Target, a DUF4936 domain-containing protein from Rhodocyclales: MTSTPVLGLYIYYRLRADLDADIAHASVRAMQAALERATGIAGRLLQRADDASTWMEIYEGVTEHAAFMHALERETAAHQLADVLASGSVRHLECFMEKR

Starting antibody Fv, with heavy (HC) and light (LC) chains each numbered sequentially: VH: QVQLVQSGAEVKKPGASVKVSCKASGYISLLNAIHWVRQAPGQGLEWVGWIYPMFGSAFYAQKFRGRVTMTRDTSISTAYMELSRLRSDDTAVYYCARLRLAALVTGDLNSPWGRGTLVTVSS VL: QAVLTQPPSVSGAPGQRVTISCTGSSSNIGAGFFVHWYQQLPGTAPKLLIYENNKRASGVPDRFSGSKSGTSASLAITGLQAEDEADYYCQSFDISLDAAVFGGGTQLTVL

In silico complex, binder last:
Amino acid sequence: MTSTPVLGLYIYYRLRADLDADIAHASVRAMQAALERATGIAGRLLQRADDASTWMEIYEGVTEHAAFMHALERETAAHQLADVLASGSVRHLECFMEKR
Amino acid sequence: QVQLVQSGAEVKKPGASVKVSCKASGYISLLNAIHWVRQAPGQGLEWVGWIYPMFGSAFYAQKFRGRVTMTRDTSISTAYMELSRLRSDDTAVYYCARLRLAALVTGDLNSPWGRGTLVTVSS
Amino acid sequence: QAVLTQPPSVSGAPGQRVTISCTGSSSNIGAGFFVHWYQQLPGTAPKLLIYENNKRASGVPDRFSGSKSGTSASLAITGLQAEDEADYYCQSFDISLDAAVFGGGTQLTVL
């Protein structure tokens, strides 16, 4: 099946300064665990090297795009990940595929 | 600025099908979902479903599963919604739109809607 | 019945404050999903007014404000003006339905 591209999803945001980063980390990892259970896609969590308050979630190998997006929306809300963000920050999504 | 340009009004008989188009002009992001929302005369807004145009992946509200198909033609930046086995209570204005999602948020402050396509189903 | 409940109508005189409620449940607003508000002028498509509970869309005057608490949300309009006469819809996402959901709409009349 060569007509369904494999996607990478890259989500970045800035954390609120008044929340313990370990609490935010546990919340994101709990969401990623639930998402993996629902989709089979293991997530990664990175911290920006020059700004500890900026994190990136990485999800690769995504072929069921609509189903994955729905599961991501659901688990993000269920784990209240909007509450860990700095004021004015949003969960920015970038989507990539292999260049051919 | 993204503009969503929809096809013209349709008059159909019960049992027929209708296919409404929604062409994106200006910037085109095939990764953003196009939502379809309908509004019966004098009634509120009802979500029909969404499609990601780049891959044609669609998700339909349960009420419409089995009767609605969402497709796209990326070469002309156009999304389509086809509703089959029409009934008189399918009479509505059908909008395409970029809605804000509940949990994933873009920084985009604009959520464009098409002007709507009136579909009238009468015998 | 609409998943999100709004009063069917509200009214106010110019200069007054009105509020429009949006009542959900533990499967939508209460689960942490954002609430967005749309304004629909007669004969036109809806236009985004408030997004992410309380953020104003571009060009929206600061007399419009939104809030969310528990399973409910509220749109407030202060300094009511004639051009505010419109239908207003709240929107969220429902985890049980796995779908975007709208309120039934509120018709605002400026007297």

All structures and binding effects here were computed, and only experiments could confirm them.

## Trial 1: HC F59R

The takeaway for HC F59R was that predicted binding deteriorated against the starting design, the first reference. The substitution replaced an aromatic ring in CDR-H2 with a flexible, positive side chain. Neither version docked reliably, so contacts could not explain the loss.

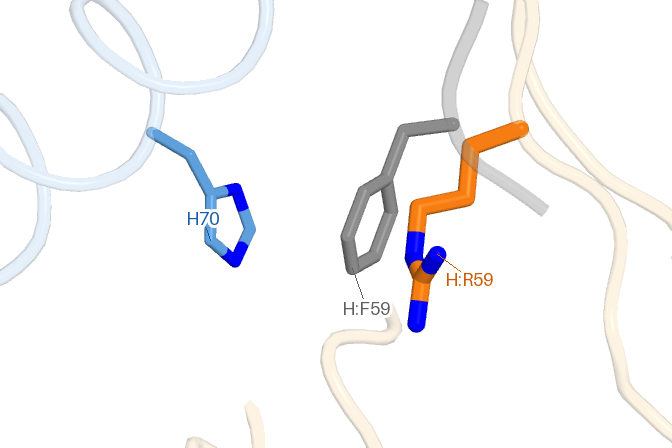
HC F59R is shown with the old side chain gray, the new one orange and target H70 blue. These views use one predicted model apiece and draw its polar contacts as dashes; the text follows the consensus of the predictions, so the two can differ.

## Trial 2: LC K55R

Swapped into the reference, LC K55R did not appreciably alter predicted binding. Arginine kept the positive charge at this CDR-L2 position and only grazed target S89. The starting design remained the reference.

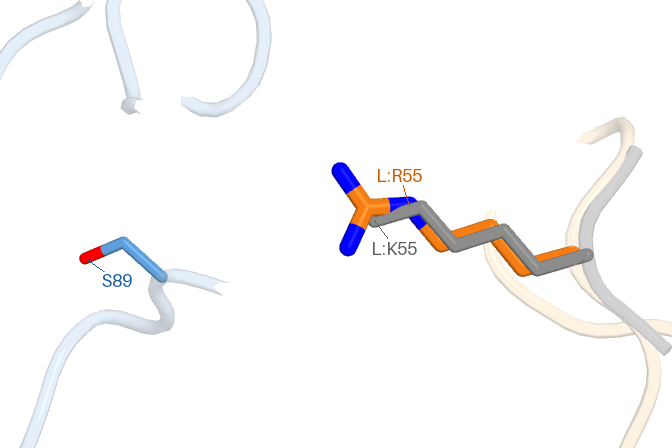
LC K55R is shown near target S89, with the old binder overlaid on the new pose.

## Trial 3: HC Y52N and HC G107A

HC Y52N with HC G107A probably left the binder holding the target less tightly, according to the prediction. CDR-H2 lost an aromatic ring and CDR-H3 a flexible glycine. With no dependable pose before or after, the cause stayed unclear, and neither substitution was kept.

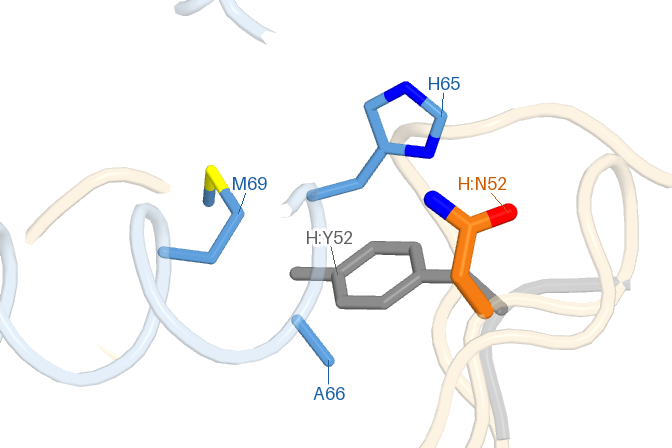
HC Y52N is shown with target H65, A66 and M69.

## Trial 4: LC F34Y

LC F34Y left the binder's predicted hold on the target far tighter than the reference's. A well-defined pose emerged, in which this CDR-L1 tyrosine lay against target A77, Q80 and A82. It also hydrogen-bonded to the backbone of target Q80, A82 and D83 and to the D83 side chain. Tyrosine adds only a hydroxyl, which plausibly anchored the ring among these polar groups. This design became the reference.

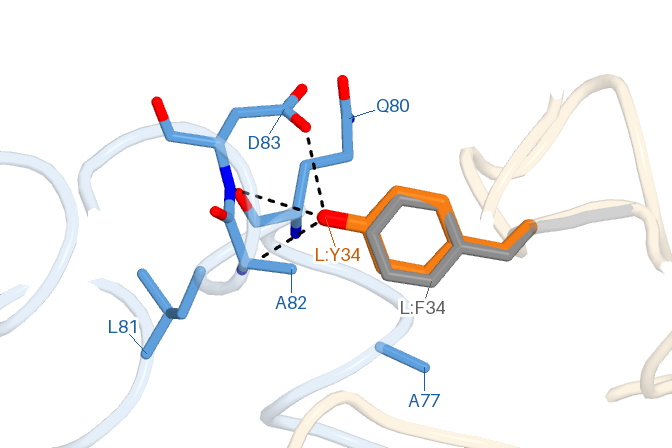
LC F34Y is shown with target A77, Q80, L81, A82 and D83, with the old binder overlaid on the new pose.

## Trial 5: HC A102T and LC K55R

With HC A102T and LC K55R in place, the target was predicted to be engaged less well than by the reference. In CDR-H3, alanine had fitted against target E73, T76 and A77, and the branched threonine lost T76. LC R55 hydrogen-bonded to the backbone of target A82, a residue that lysine had only brushed. Since LC K55R had been neutral earlier, threonine was the likelier cause, although that comparison used a different background. Both were dropped.

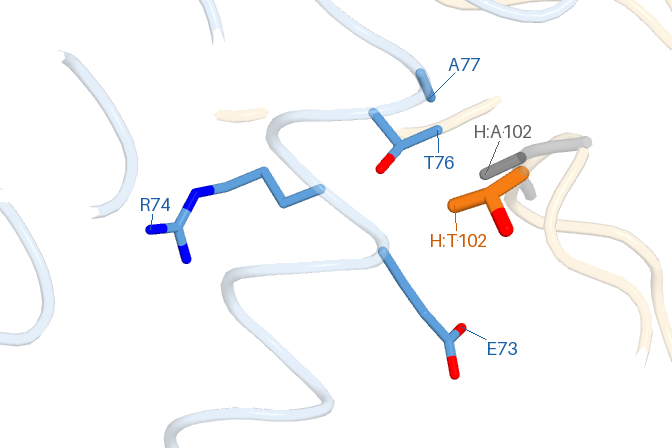
HC A102T is shown with target E73, R74, T76 and A77.

## Trial 6: LC F93Q

Predicted affinity after LC F93Q stood below that of the reference, which was retained. The CDR-L3 phenylalanine had rested on target H70 and R74, whereas glutamine only skimmed target E73, R74 and A77. HC A102 also lost target A77, and LC Y34 lost its hydrogen bonds to target D83. The flat ring seemed to help seat the neighbouring loops.

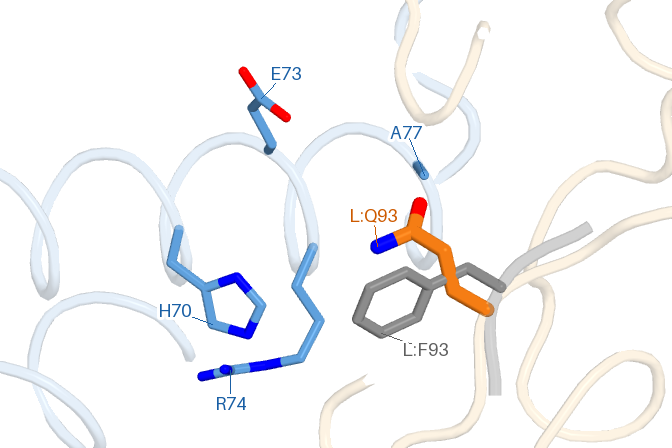
LC F93Q is shown with target H70, E73, R74 and A77.

## Trial 7: HC F55V and LC A31M

For HC F55V with LC A31M, the takeaway was a sharp deterioration in modelled binding. The CDR-H2 phenylalanine had spanned target L7, H65 and M69, but valine reached only H65. In CDR-L1, methionine grazed target A78 just as alanine had. Hydrogen bonds from HC V105 and LC Y34 to the target backbone, at R91 and D83 respectively, also disappeared. Lost hydrophobic coverage was a plausible cause, though the substitutions were not separated. Neither was kept.

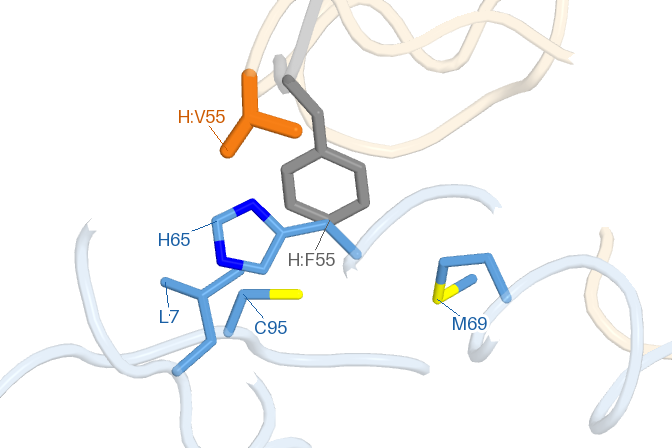
HC F55V is shown with target L7, H65, M69 and C95.

## Trial 8: HC L31N

Introduced into the reference, HC L31N boosted predicted binding. The CDR-H1 leucine had leaned on target L93 and C95, while the polar asparagine hardly reached L93. Elsewhere, HC S57 gained contact with target H65. The heavy chain may have settled differently, but the local contacts did not explain the gain. This design, which also carried LC F34Y, became the reference.

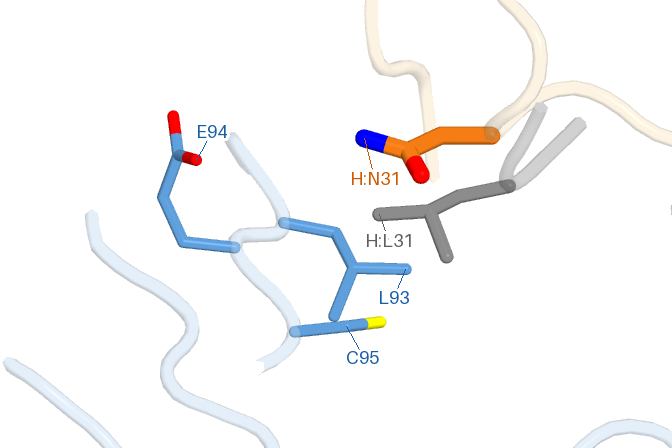
HC L31N is shown with target L93, E94 and C95.

## Trial 9: HC R100Y

HC R100Y was predicted to leave the binder holding the target about as tightly as the reference did. Neither side chain at this CDR-H3 position made lasting contact with the target. HC W50 traded contact with target E73 for a hydrogen bond to target H70, with no evident net benefit. The reference was unchanged.

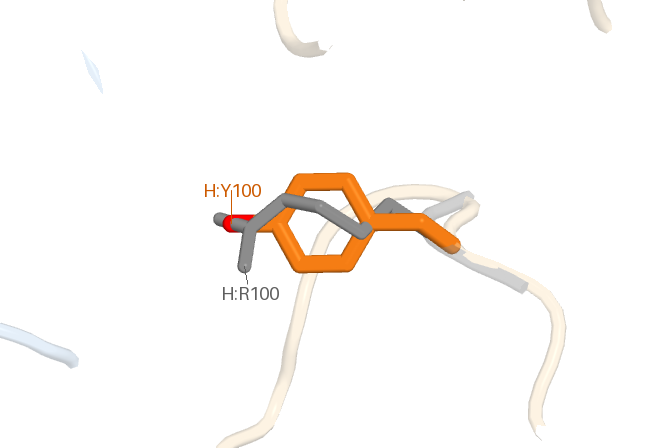
HC R100Y is shown with no target residue near enough to draw.

## Trial 10: HC Y52D and HC L101R

HC Y52D with HC L101R left the computed hold looser than the reference's. The CDR-H2 tyrosine had pressed against target M69 and hydrogen-bonded to target E73. Aspartate did neither, perhaps because it is short and shares the glutamate's charge. In CDR-H3, leucine had brushed target E73, and arginine only brushed M69 and E73. HC L30 gained target C95 and HC W50 shifted its contacts, while HC S57 lost target H65. The pair was dropped.

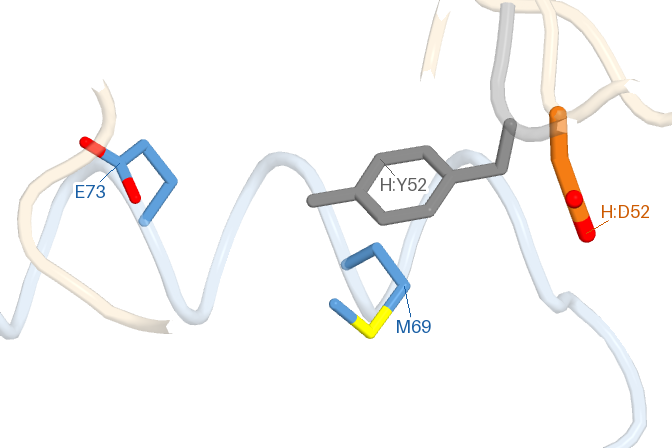
HC Y52D is shown with target M69 and E73.

## Trial 11: HC L104S and LC F33W

With HC L104S and LC F33W in place, modelled engagement was far poorer than with the reference, and no reliable pose remained. HC L104 in CDR-H3 had nestled among target I11, L72, E73 and R91, and LC F33 in CDR-L1 had covered target R74, A77 and A78. Serine may have removed needed hydrophobic bulk, tryptophan may have crowded the helix, or both. Neither was carried forward.

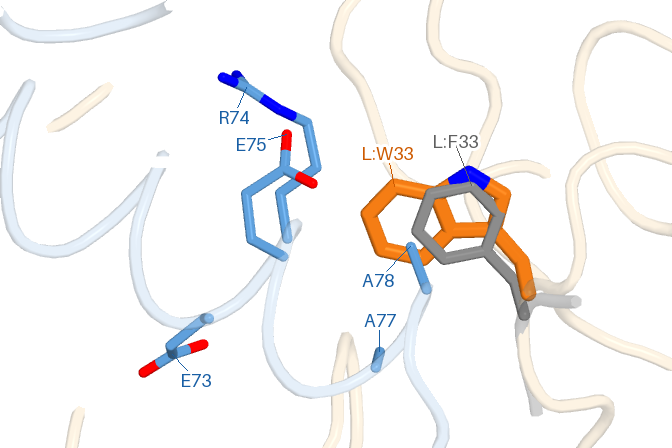
LC F33W is shown with target E73, R74, E75, A77 and A78.

## Trial 12: LC F93I and LC D98L

Expected affinity after LC F93I and LC D98L stood far below the reference's, and the binder no longer docked convincingly. Both CDR-L3 residues had engaged target H70 and R74. LC F93 had lain against them, while LC D98 had hydrogen-bonded to H70 and formed a salt bridge with R74. Aliphatic side chains offer neither a ring nor a charge, which likely explained the joint loss. The reference stayed.

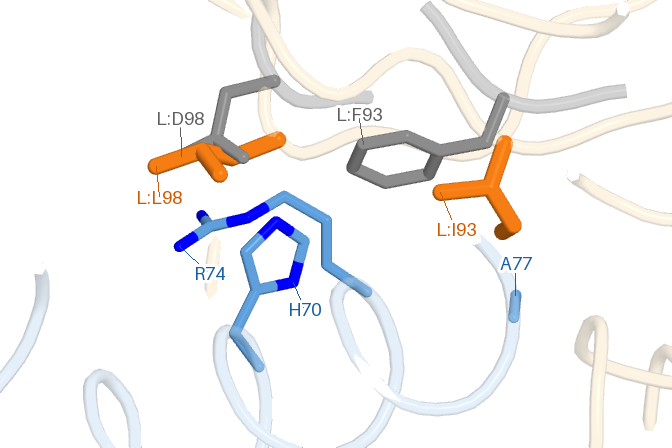
LC D98L and LC F93I are shown with target H70, R74 and A77, with the variant overlaid on the earlier pose.

## Trial 13: HC T106W and LC G32Y

The takeaway for HC T106W with LC G32Y was that predicted binding held roughly steady. In CDR-H3, threonine had contacted target L93, while tryptophan also reached I11, M69, L72 and R91 and hydrogen-bonded to E73. In CDR-L1, tyrosine lost glycine's backbone hydrogen bond to target Q80 and only skimmed A77, A78 and Q80. A gain and a loss may have cancelled, and the pair was not adopted.

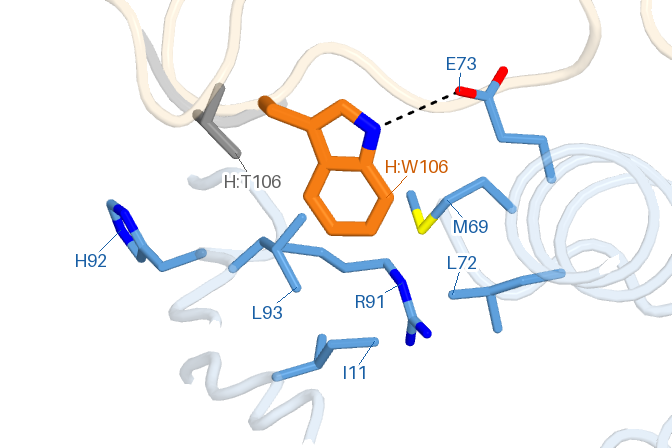
HC T106W is shown with target I11, M69, L72, E73, R91, H92 and L93.

## Trial 14: HC L99K and HC V105F

Swapped into the reference, HC L99K and HC V105F greatly boosted predicted binding. In CDR-H3, valine had only grazed target V90 through L93, whereas phenylalanine lay along target H70, E73 and R74 on the helix. HC position 99, in the same loop, had no persistent contact either way.

HC W50 gained target A66 and a hydrogen bond to H70 but lost E73, and HC R100 gained target V90. HC Y52 and HC S57 stopped pressing on target M69 and H65, respectively. The ring plausibly repositioned the loop, though this trial could not divide the credit. Both substitutions entered the new reference.

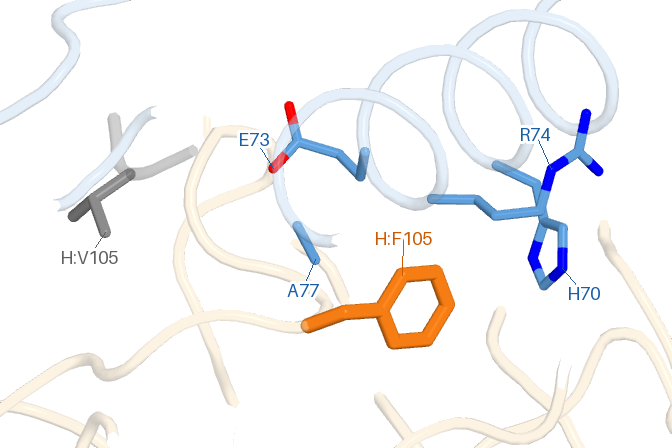
HC V105F is shown with target H70, E73, R74 and A77, with the old binder overlaid on the new pose.

## Trial 15: HC F105T

HC F105T was predicted to leave the binder holding the target far less tightly. The small, polar threonine lost the ring's contacts with target H70, E73 and R74. Hydrogen bonds from HC N31 to the target L93 backbone and from HC W50 to target H70 also went. New contacts, including a salt bridge from HC K99 to target E73, did not compensate. This single substitution showed that the reference depended on HC F105, which stayed.

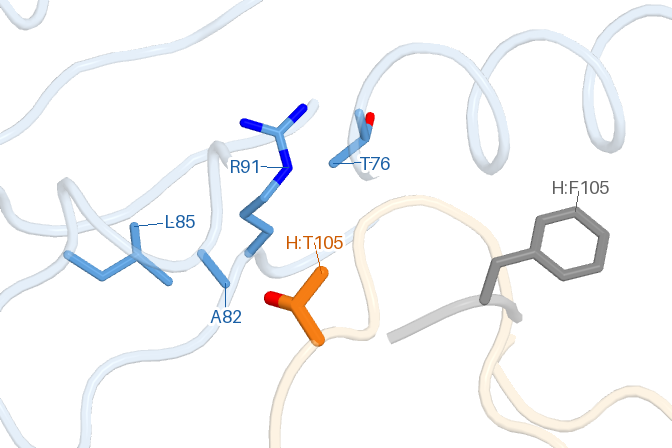
HC F105T is shown with target T76, A82, L85 and R91, with the old binder overlaid on the new pose.

## Trial 16: HC F55Y and HC F105I

HC F55Y with HC F105I left the modelled hold far looser than the reference's. Tyrosine preserved the CDR-H2 contacts with target P5, L7 and H65, but isoleucine, like threonine, found no stable contact. The HC K99 salt bridge appeared again, while HC W50 lost its bond to target H70 and HC R100 lost target V90 and R91. The resemblance to the previous trial suggested that hydrophobicity alone could not replace the ring at HC 105. Both substitutions were dropped.

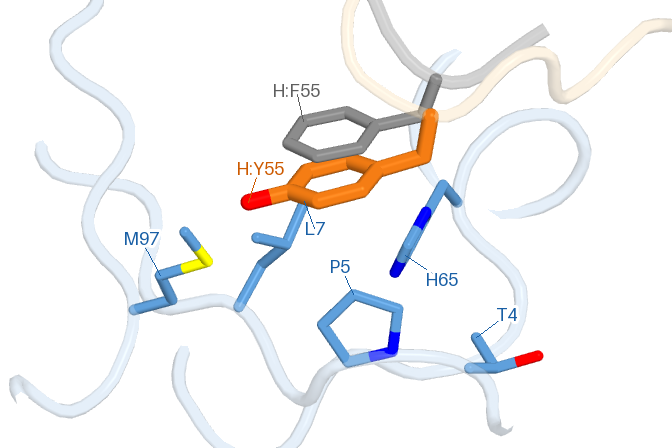
HC F55Y is shown with target T4, P5, L7, H65 and M97.

## Final design and target preferences

The best design carried LC F34Y, HC L31N, HC L99K and HC V105F, and was predicted to bind far better than the start.

Its sequence was: VH: QVQLVQSGAEVKKPGASVKVSCKASGYISLNNAIHWVRQAPGQGLEWVGWIYPMFGSAFYAQKFRGRVTMTRDTSISTAYMELSRLRSDDTAVYYCARKRLAALFTGDLNSPWGRGTLVTVSS VL: QAVLTQPPSVSGAPGQRVTISCTGSSSNIGAGFYVHWYQQLPGTAPKLLIYENNKRASGVPDRFSGSKSGTSASLAITGLQAEDEADYYCQSFDISLDAAVFGGGTQLTVL

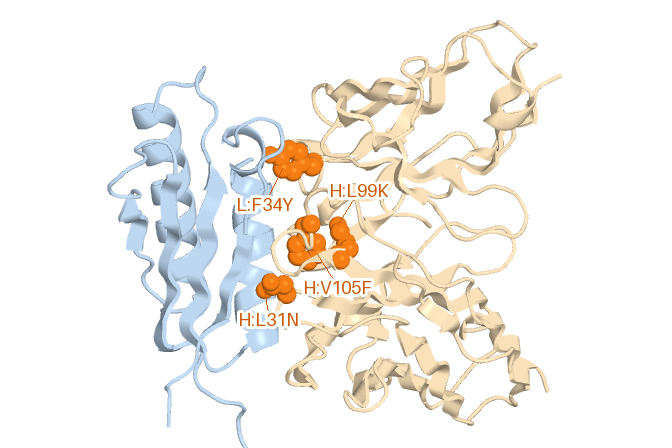
The final complex is shown with the target pale blue, the binder pale orange and side chains that differ from the start as orange spheres.

The predictions favored aromatic side chains along the target's largely helical surface from H65 to D83. Single substitutions gave the clearest support to tyrosine at LC 34, hydrogen-bonding around target Q80 to D83, and to phenylalanines at HC 105 and LC 93, around target H70 to R74. They also favored asparagine over leucine at HC 31, beside target L93.

Paired substitutions suggested, less firmly, an aspartate at LC 98 for target H70 and R74, and rings at HC 52 and HC 55 near target H65. They also pointed to keeping phenylalanine at LC 33, a small residue at HC 102 and a hydrophobic one at HC 104. The contribution of HC K99 remained unresolved.

The predictions disfavored replacing interface rings with polar or branched aliphatic side chains, and probably also removing the negative charge facing target R74. Extra contacts or a new salt bridge did not by themselves ensure tighter predicted binding.